# Side-chain swaps in a nanobody against a Floricoccus polyketide cyclase

The target is a polyketide cyclase from Floricoccus.

Target sequence: MEKLFENKTVISADIDEVKNILASSNISQWAYDISGSTECGDDLLELKRPKKTFNGREILNITDGGNEVFYDIKGDKLDYKIKFELTSIGNSTLINEIFYVESRKSFMIILKIMKPIIKKEFMKNLNTLAYILDT

Starting nanobody, numbered sequentially along the chain: QVQLVESGGGLVQAGGSLRLSCAASGFTSSLRIMWWYRQAPGKEREWVAAIYSGDGRTWYADSVKGRFTISRDNAKNTVYLQMNSLKPEDTAVYYCNVNELYRAFEFNTYWGQGTQVTVSA

Here is the predicted structure of the unmutated complex.
Amino acid sequence: MEKLFENKTVISADIDEVKNILASSNISQWAYDISGSTECGDDLLELKRPKKTFNGREILNITDGGNEVFYDIKGDKLDYKIKFELTSIGNSTLINEIFYVESRKSFMIILKIMKPIIKKEFMKNLNTLAYILDT
Amino acid sequence: QVQLVESGGGLVQAGGSLRLSCAASGFTSSLRIMWWYRQAPGKEREWVAAIYSGDGRTWYADSVKGRFTISRDNAKNTVYLQMNSLKPEDTAVYYCNVNELYRAFEFNTYWGQGTQVTVSA
């Protein structure tokens, strides 16, 4: 797996609140380009998107590792992982979102060109998460 | 409607040169990756070179580095492949291919009809 990008943000919420929403199966609550999820066995979720992508059917596994949450996504063209590192800072939480990808060389060329677009869309999701948790 | 028209293929002796052209039209996005692929008889299609429309970055397969050069003419919406020091193993049908980029995980793919390149010993 190769790191494609990192995003960082601070959320005005307790670390356990942040971890609970990230580890929940309700990804569409804060990820605007996910319209839903459906259980497909053994702690696996099939992601639904409002619009088709090149990755077709995407299967998500969520792992809770203390102050880290891991998303492992397997799709038709691309497998990727998202690592959320959480750090308590007073009454707030620092999130470091790290996006990892593995694919053949020709597809990696496409992804590296698309990196600014992908990074920005994932940052938009983090901003939504921050908004939901800000009280 | 998207159209890709290749030209410039032919027969050439080993050590010779050819220049392929791909005239491209009908795209709605300025963010495009333009590729040359090739397919030899009995083999899978493989990428050879790529160029990004946004900043002109280029990529090459290891088998052609130093021998092939991809370039573009934005005024004509045309991509070129300059093939030098040709070898018999470069014999293939060469295809123009375009990925039209939109948003994360979304792009369209288009193929040309191909042009034959034959390199004699």

All structures and outcomes here are computed predictions, not laboratory measurements.

## I to T at position 33

The binder's I33, in CDR1, rests against I110 and I113 on a target helix. With threonine, the modelled interaction gets weaker. T33 only grazes those isoleucines, probably because it is too small and polar for this greasy patch. The starting sequence remains the working design.

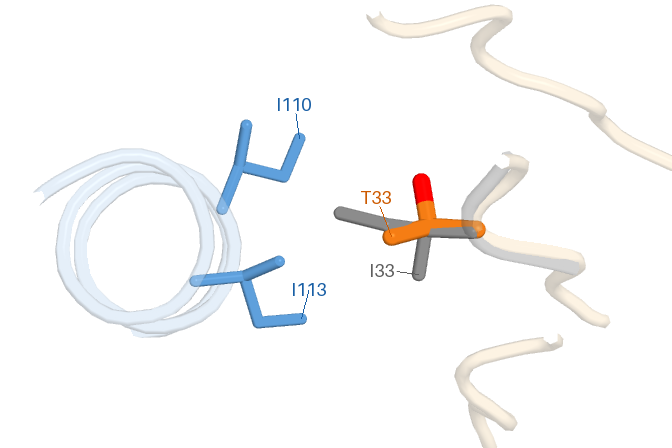
I to T at position 33, with the old side chain gray, the new one orange, and target I110 and I113 blue. In every panel, a dashed line is a polar contact in that particular model; some don't hold up in repeat predictions, and the text doesn't count them.

## I to P at position 33

Proline replaces the same isoleucine beside target I110 and I113. The swap is computed to be strongly unfavorable, and the nanobody cannot be placed reliably. Proline may distort the backbone as well as give up packing.

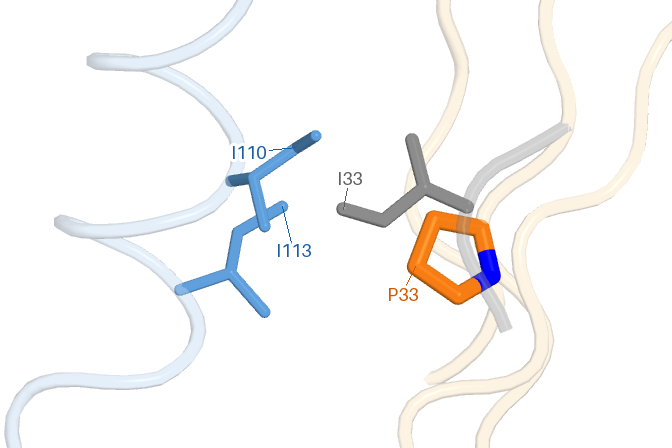
I to P at position 33, overlaid on the working design's pose with target I110 and I113.

## W to Q at position 59

In CDR2, W59 covers target I109 and I113. Glutamine here is predicted to be severely damaging. No dependable pose emerges, plausibly because a flexible amide is a poor cover for hydrophobic side chains.

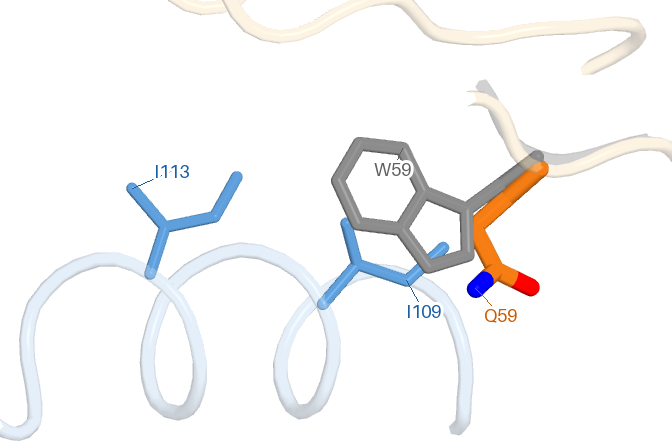
W to Q at position 59, overlaid on the working design's pose with target I109 and I113.

## W to F at position 59

This variant trades the tryptophan over target I109 and I113 for a smaller aromatic. The swap is predicted to be tolerated, with no real gain, so W59 stays. F59 reaches the same isoleucines, which, given the glutamine result, suggests that a hydrophobic ring matters more than its exact size.

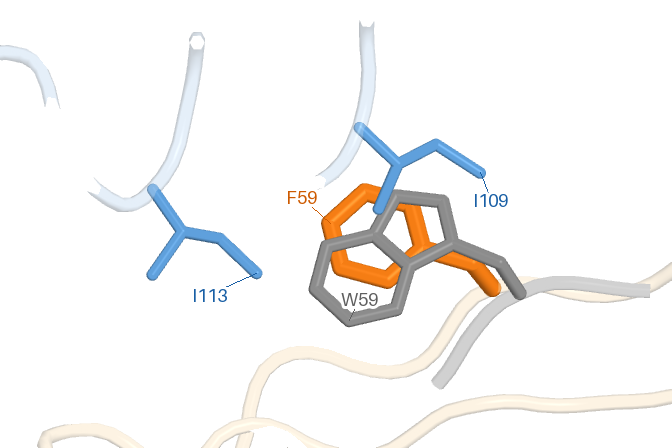
W to F at position 59, beside target I109 and I113.

## Y to D at position 52

Y52, also in CDR2, leans on target I113. With aspartate the modelled interface improves, and D52 enters the working design. It still touches I113, while binder L31 picks up target I117 and binder L101 picks up I113. Removing the ring may let these neighbors settle against the helix, though no salt bridge explains a preference for aspartate.

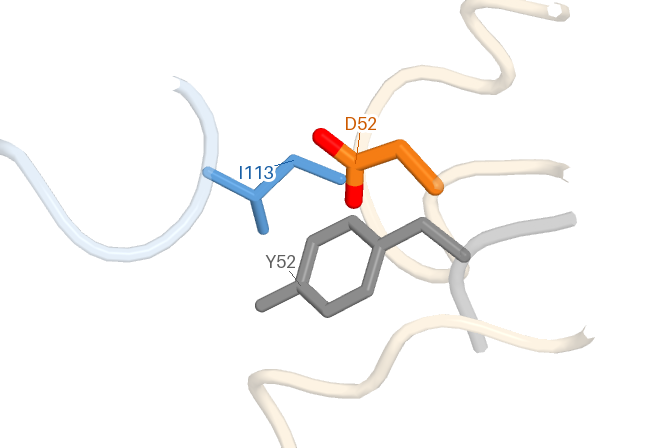
Y to D at position 52, beside target I113.

## E to R at position 106

E106 in CDR3 pairs with target K51 in the starting model, but in the working design it only brushes target K52, F54 and M114. Reversing its charge makes the modelled interaction stronger, and R106 is carried forward.

The arginine forms a salt bridge with target D33, hydrogen-bonds to the backbone of K51 and K52, and lies along K51 and T53. Binder R103 also regains its salt bridge with target E121. Arginine's reach and hydrogen-bond donors probably suit this loop region, despite the nearby lysines.

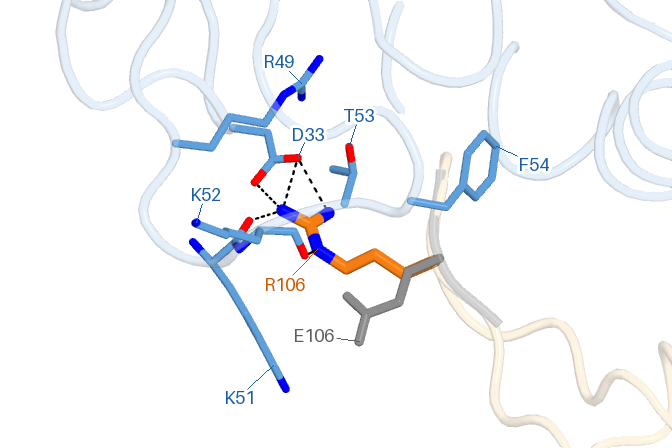
E to R at position 106, among target D33, R49, K51, K52, T53 and F54.

## I to G at position 33

Glycine removes the CDR1 side chain that meets target I110 and I113. The modelled interface deteriorates sharply. G33 hardly reaches I113, and framework W47 loses target K105. A new hydrogen bond from binder R57 to the backbone of target K112 apparently cannot repay the missing hydrophobic packing.

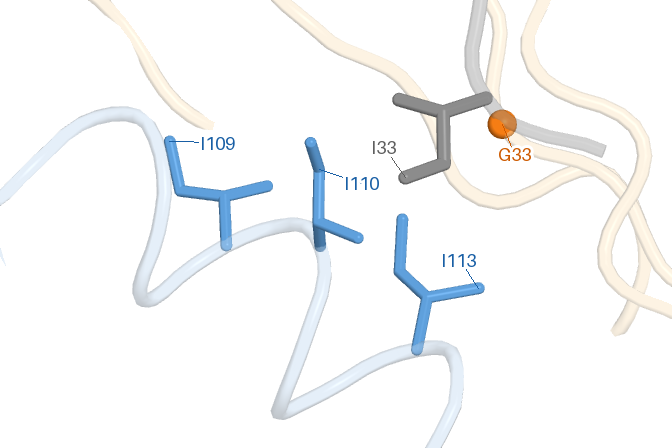
I to G at position 33, near target I109, I110 and I113.

## L to Y at position 101

L101 in CDR3 sits against target I113 and M114. Tyrosine is computed to be highly unfavorable. Y101 keeps those partners, adds I117 and hydrogen-bonds to the I113 backbone, but binder L31 loses I113 and I117, and binder F105 loses target I118. The larger ring seems to gain its contacts at its neighbors' expense.

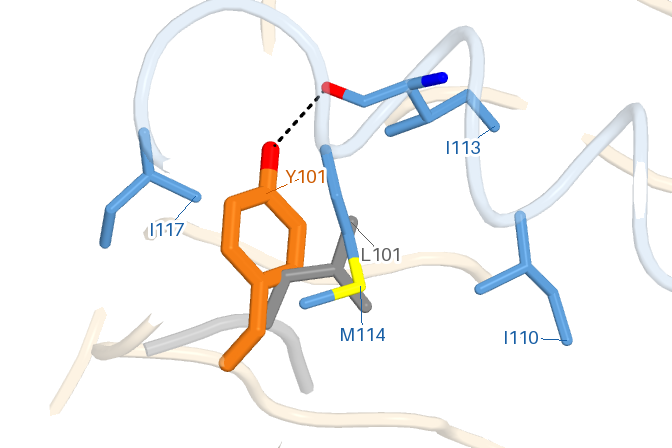
L to Y at position 101, with target I110, I113, M114 and I117.

## I to T at position 33, alongside D52 and R106

Threonine again replaces the isoleucine facing target I110 and I113, now in a binder carrying D52 and R106. The modelled interaction gets much weaker. T33 holds only I113, which binder L31 and L101 both lose, although binder R103 gains a hydrogen bond to target Y32. Isoleucine may therefore support the surrounding hydrophobic cluster too.

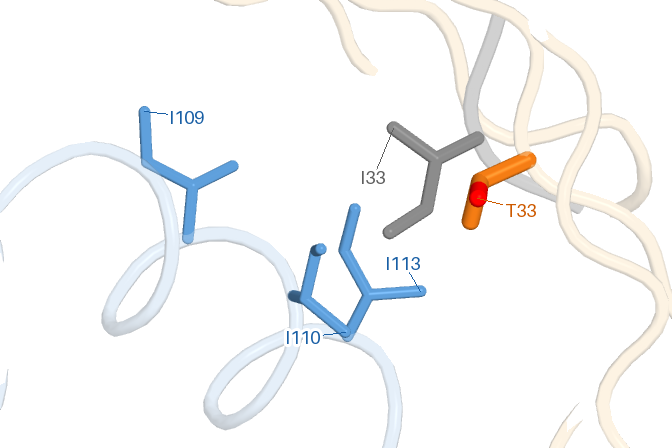
I to T at position 33, near target I109, I110 and I113.

## D to T at position 52

The CDR2 aspartate touching target I113 becomes a neutral residue of similar size. This swap is computed to be unfavorable. T52 keeps I113, while binder F105 exchanges target F99 and I118 for R49 and Y80. Smallness alone seems insufficient at position 52, and the local contacts do not explain aspartate's advantage.

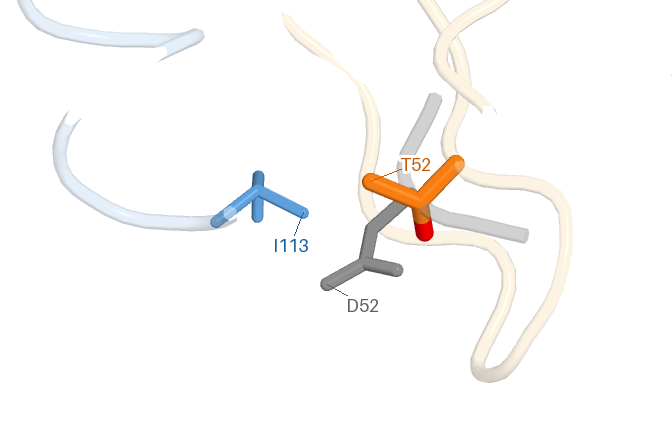
D to T at position 52, beside target I113.

## L to F at position 31

L31 in CDR1 spans target I113 and I117. Phenylalanine leaves the modelled interaction essentially unchanged, and the working design keeps leucine. F31 retains only I117, and binder F107 loses target M114. Position 31 appears to have some room for a different hydrophobic shape.

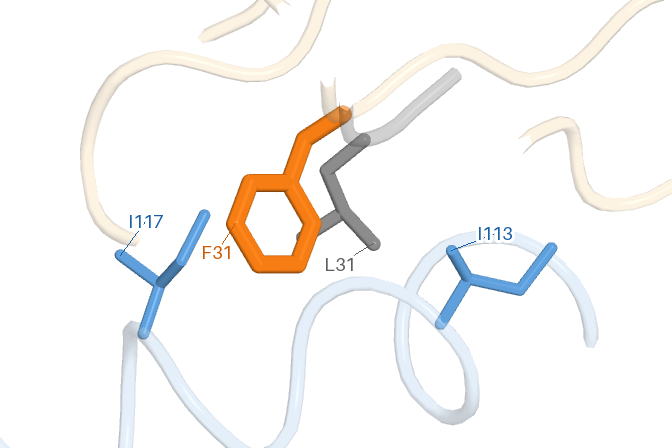
L to F at position 31, with target I113 and I117.

## F to L at position 105

F105 in CDR3 nestles among target T53, F54, L78, F99, L111, I118 and F122, its backbone hydrogen-bonded to that of F54. Leucine is predicted to be very damaging, and the binding pose becomes uncertain. This largely hydrophobic pocket probably needs the volume and flat face of the ring.

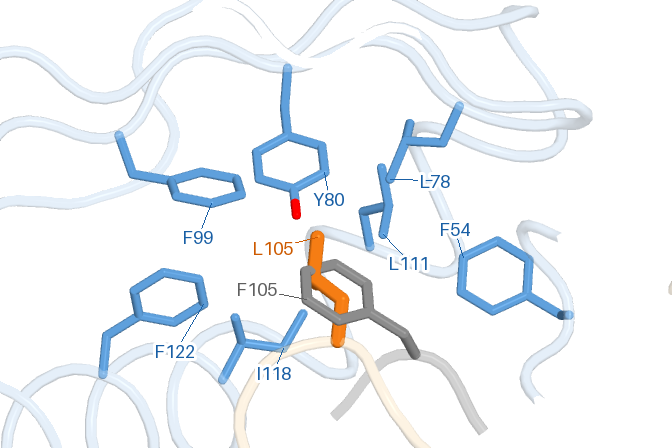
F to L at position 105, among target F54, L78, Y80, F99, L111, I118 and F122.

## I to M at position 33

Methionine puts a longer, unbranched chain where binder I33 meets target I110 and I113. The modelled interface deteriorates greatly, leaving no trustworthy pose. Together with the other swaps here, this suggests that the site needs isoleucine's branched shape as well as its hydrophobicity.

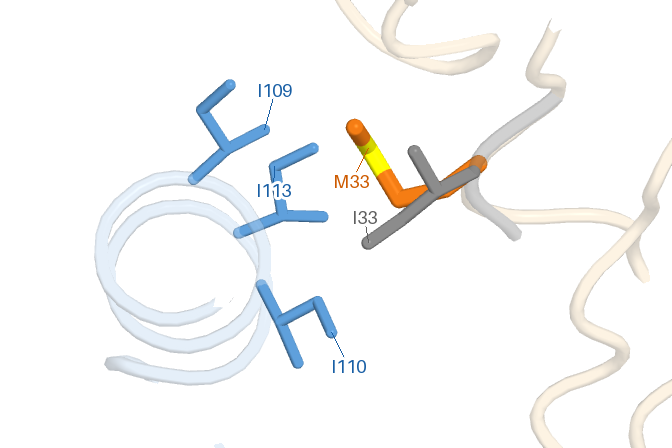
I to M at position 33, overlaid on the working design's pose with target I109, I110 and I113.

## Y to H at position 102

Y102 in CDR3 makes only glancing contact with target I117. With histidine, the modelled interaction gets far weaker. H102 skims I117 much as before, while binder F105 loses target I118 and gains Y80. These small changes do not explain so large a loss, though tyrosine might help shape the loop.

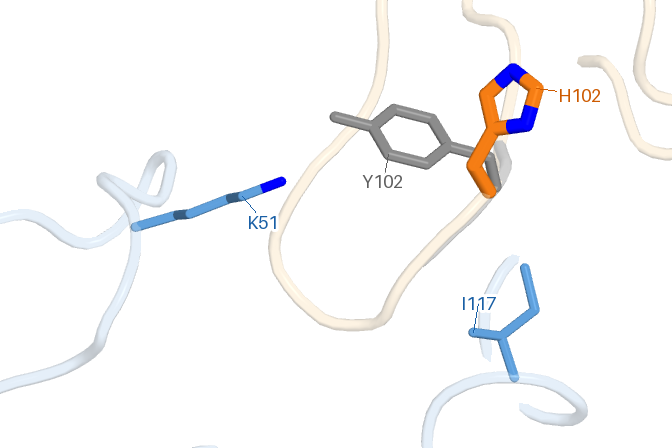
Y to H at position 102, near target K51 and I117.

## F to M at position 107

The binder's F107, in CDR3, contacts the target's F54, F107, I110 and M114. Methionine is predicted to be advantageous and joins the working design. M107 keeps these partners except M114, so added contacts cannot account for the gain. A flexible chain may simply fit between the target's rings with less strain.

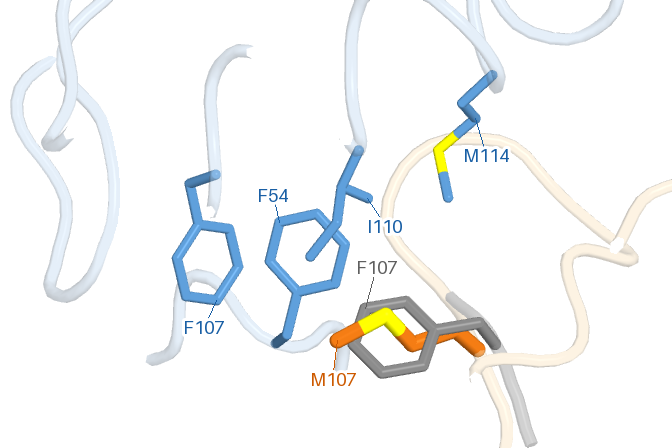
F to M at binder position 107, with target F54, F107, I110 and M114.

## F to T at position 105

Threonine replaces the CDR3 ring in the pocket lined by target F54, L78, F99, I118 and their neighbors. The swap is computed to be strongly unfavorable, with no well-defined placement of the nanobody. Smaller and more polar than leucine, threonine presumably also leaves the pocket underfilled.

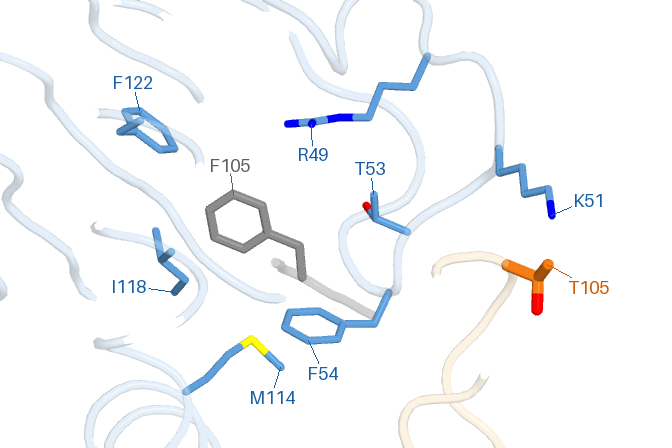
F to T at position 105, overlaid on the working design's pose with target R49, K51, T53, F54, M114, I118 and F122.

## R to W at position 103

R103 in CDR3 forms salt bridges with target D33 and E121. With tryptophan, the modelled interface deteriorates severely. W103 only grazes E121, and the nanobody shifts: binder I33, for example, loses target I110 and gains M114. The lost charge pairing probably helps hold the binder in register along the helix.

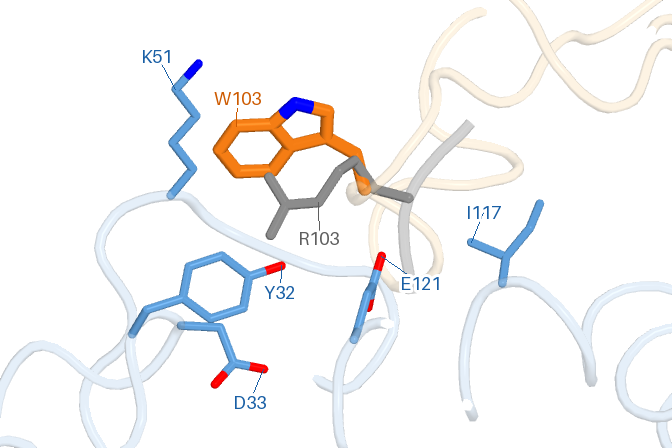
R to W at position 103, with target Y32, D33, K51, I117 and E121.

## The final design: D52, R106 and M107

The best design combines Y to D at position 52, E to R at position 106 and F to M at position 107. Its modelled interaction is far stronger than that of the starting nanobody, and its interface is predicted with confidence.

Final sequence: QVQLVESGGGLVQAGGSLRLSCAASGFTSSLRIMWWYRQAPGKEREWVAAIDSGDGRTWYADSVKGRFTISRDNAKNTVYLQMNSLKPEDTAVYYCNVNELYRAFRMNTYWGQGTQVTVSA

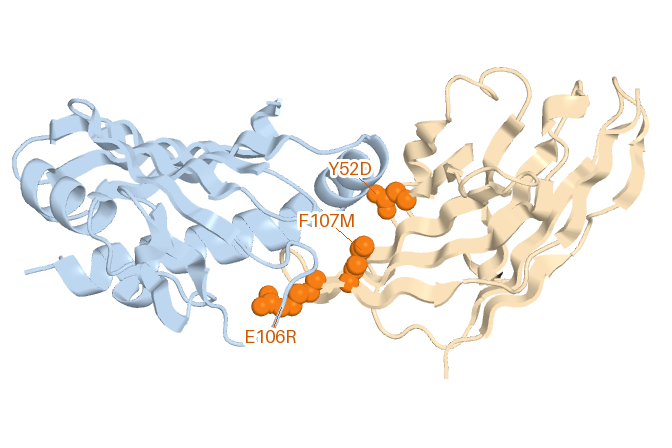
The final complex, with the target pale blue, the binder pale orange, and the side chains of binder D52, R106 and M107 as orange spheres.

## What this target wants from a binder

The predictions favor a closely fitted hydrophobic surface against target I109, I110, I113, M114 and I117. On the binder, that means isoleucine at 33, an aromatic ring at 59, leucine rather than tyrosine at 101, and leucine or phenylalanine at 31. Binder W35 and W47 also lie on this helical stretch but are untested. At 52, aspartate is preferred to tyrosine or threonine, for unclear reasons.

In CDR3, the models favor phenylalanine at 105 to fill the pocket beside target F54, and flexible methionine at 107. Arginines at 103 and 106 supply the charge pairing, both with target D33 and the former also with E121.

The predictions argue against shrinking binder F105, reshaping I33, putting glutamine at 59 or trading R103 for a bulky neutral ring. They also favor keeping Y102, a reminder that a residue making little contact is not necessarily free to change.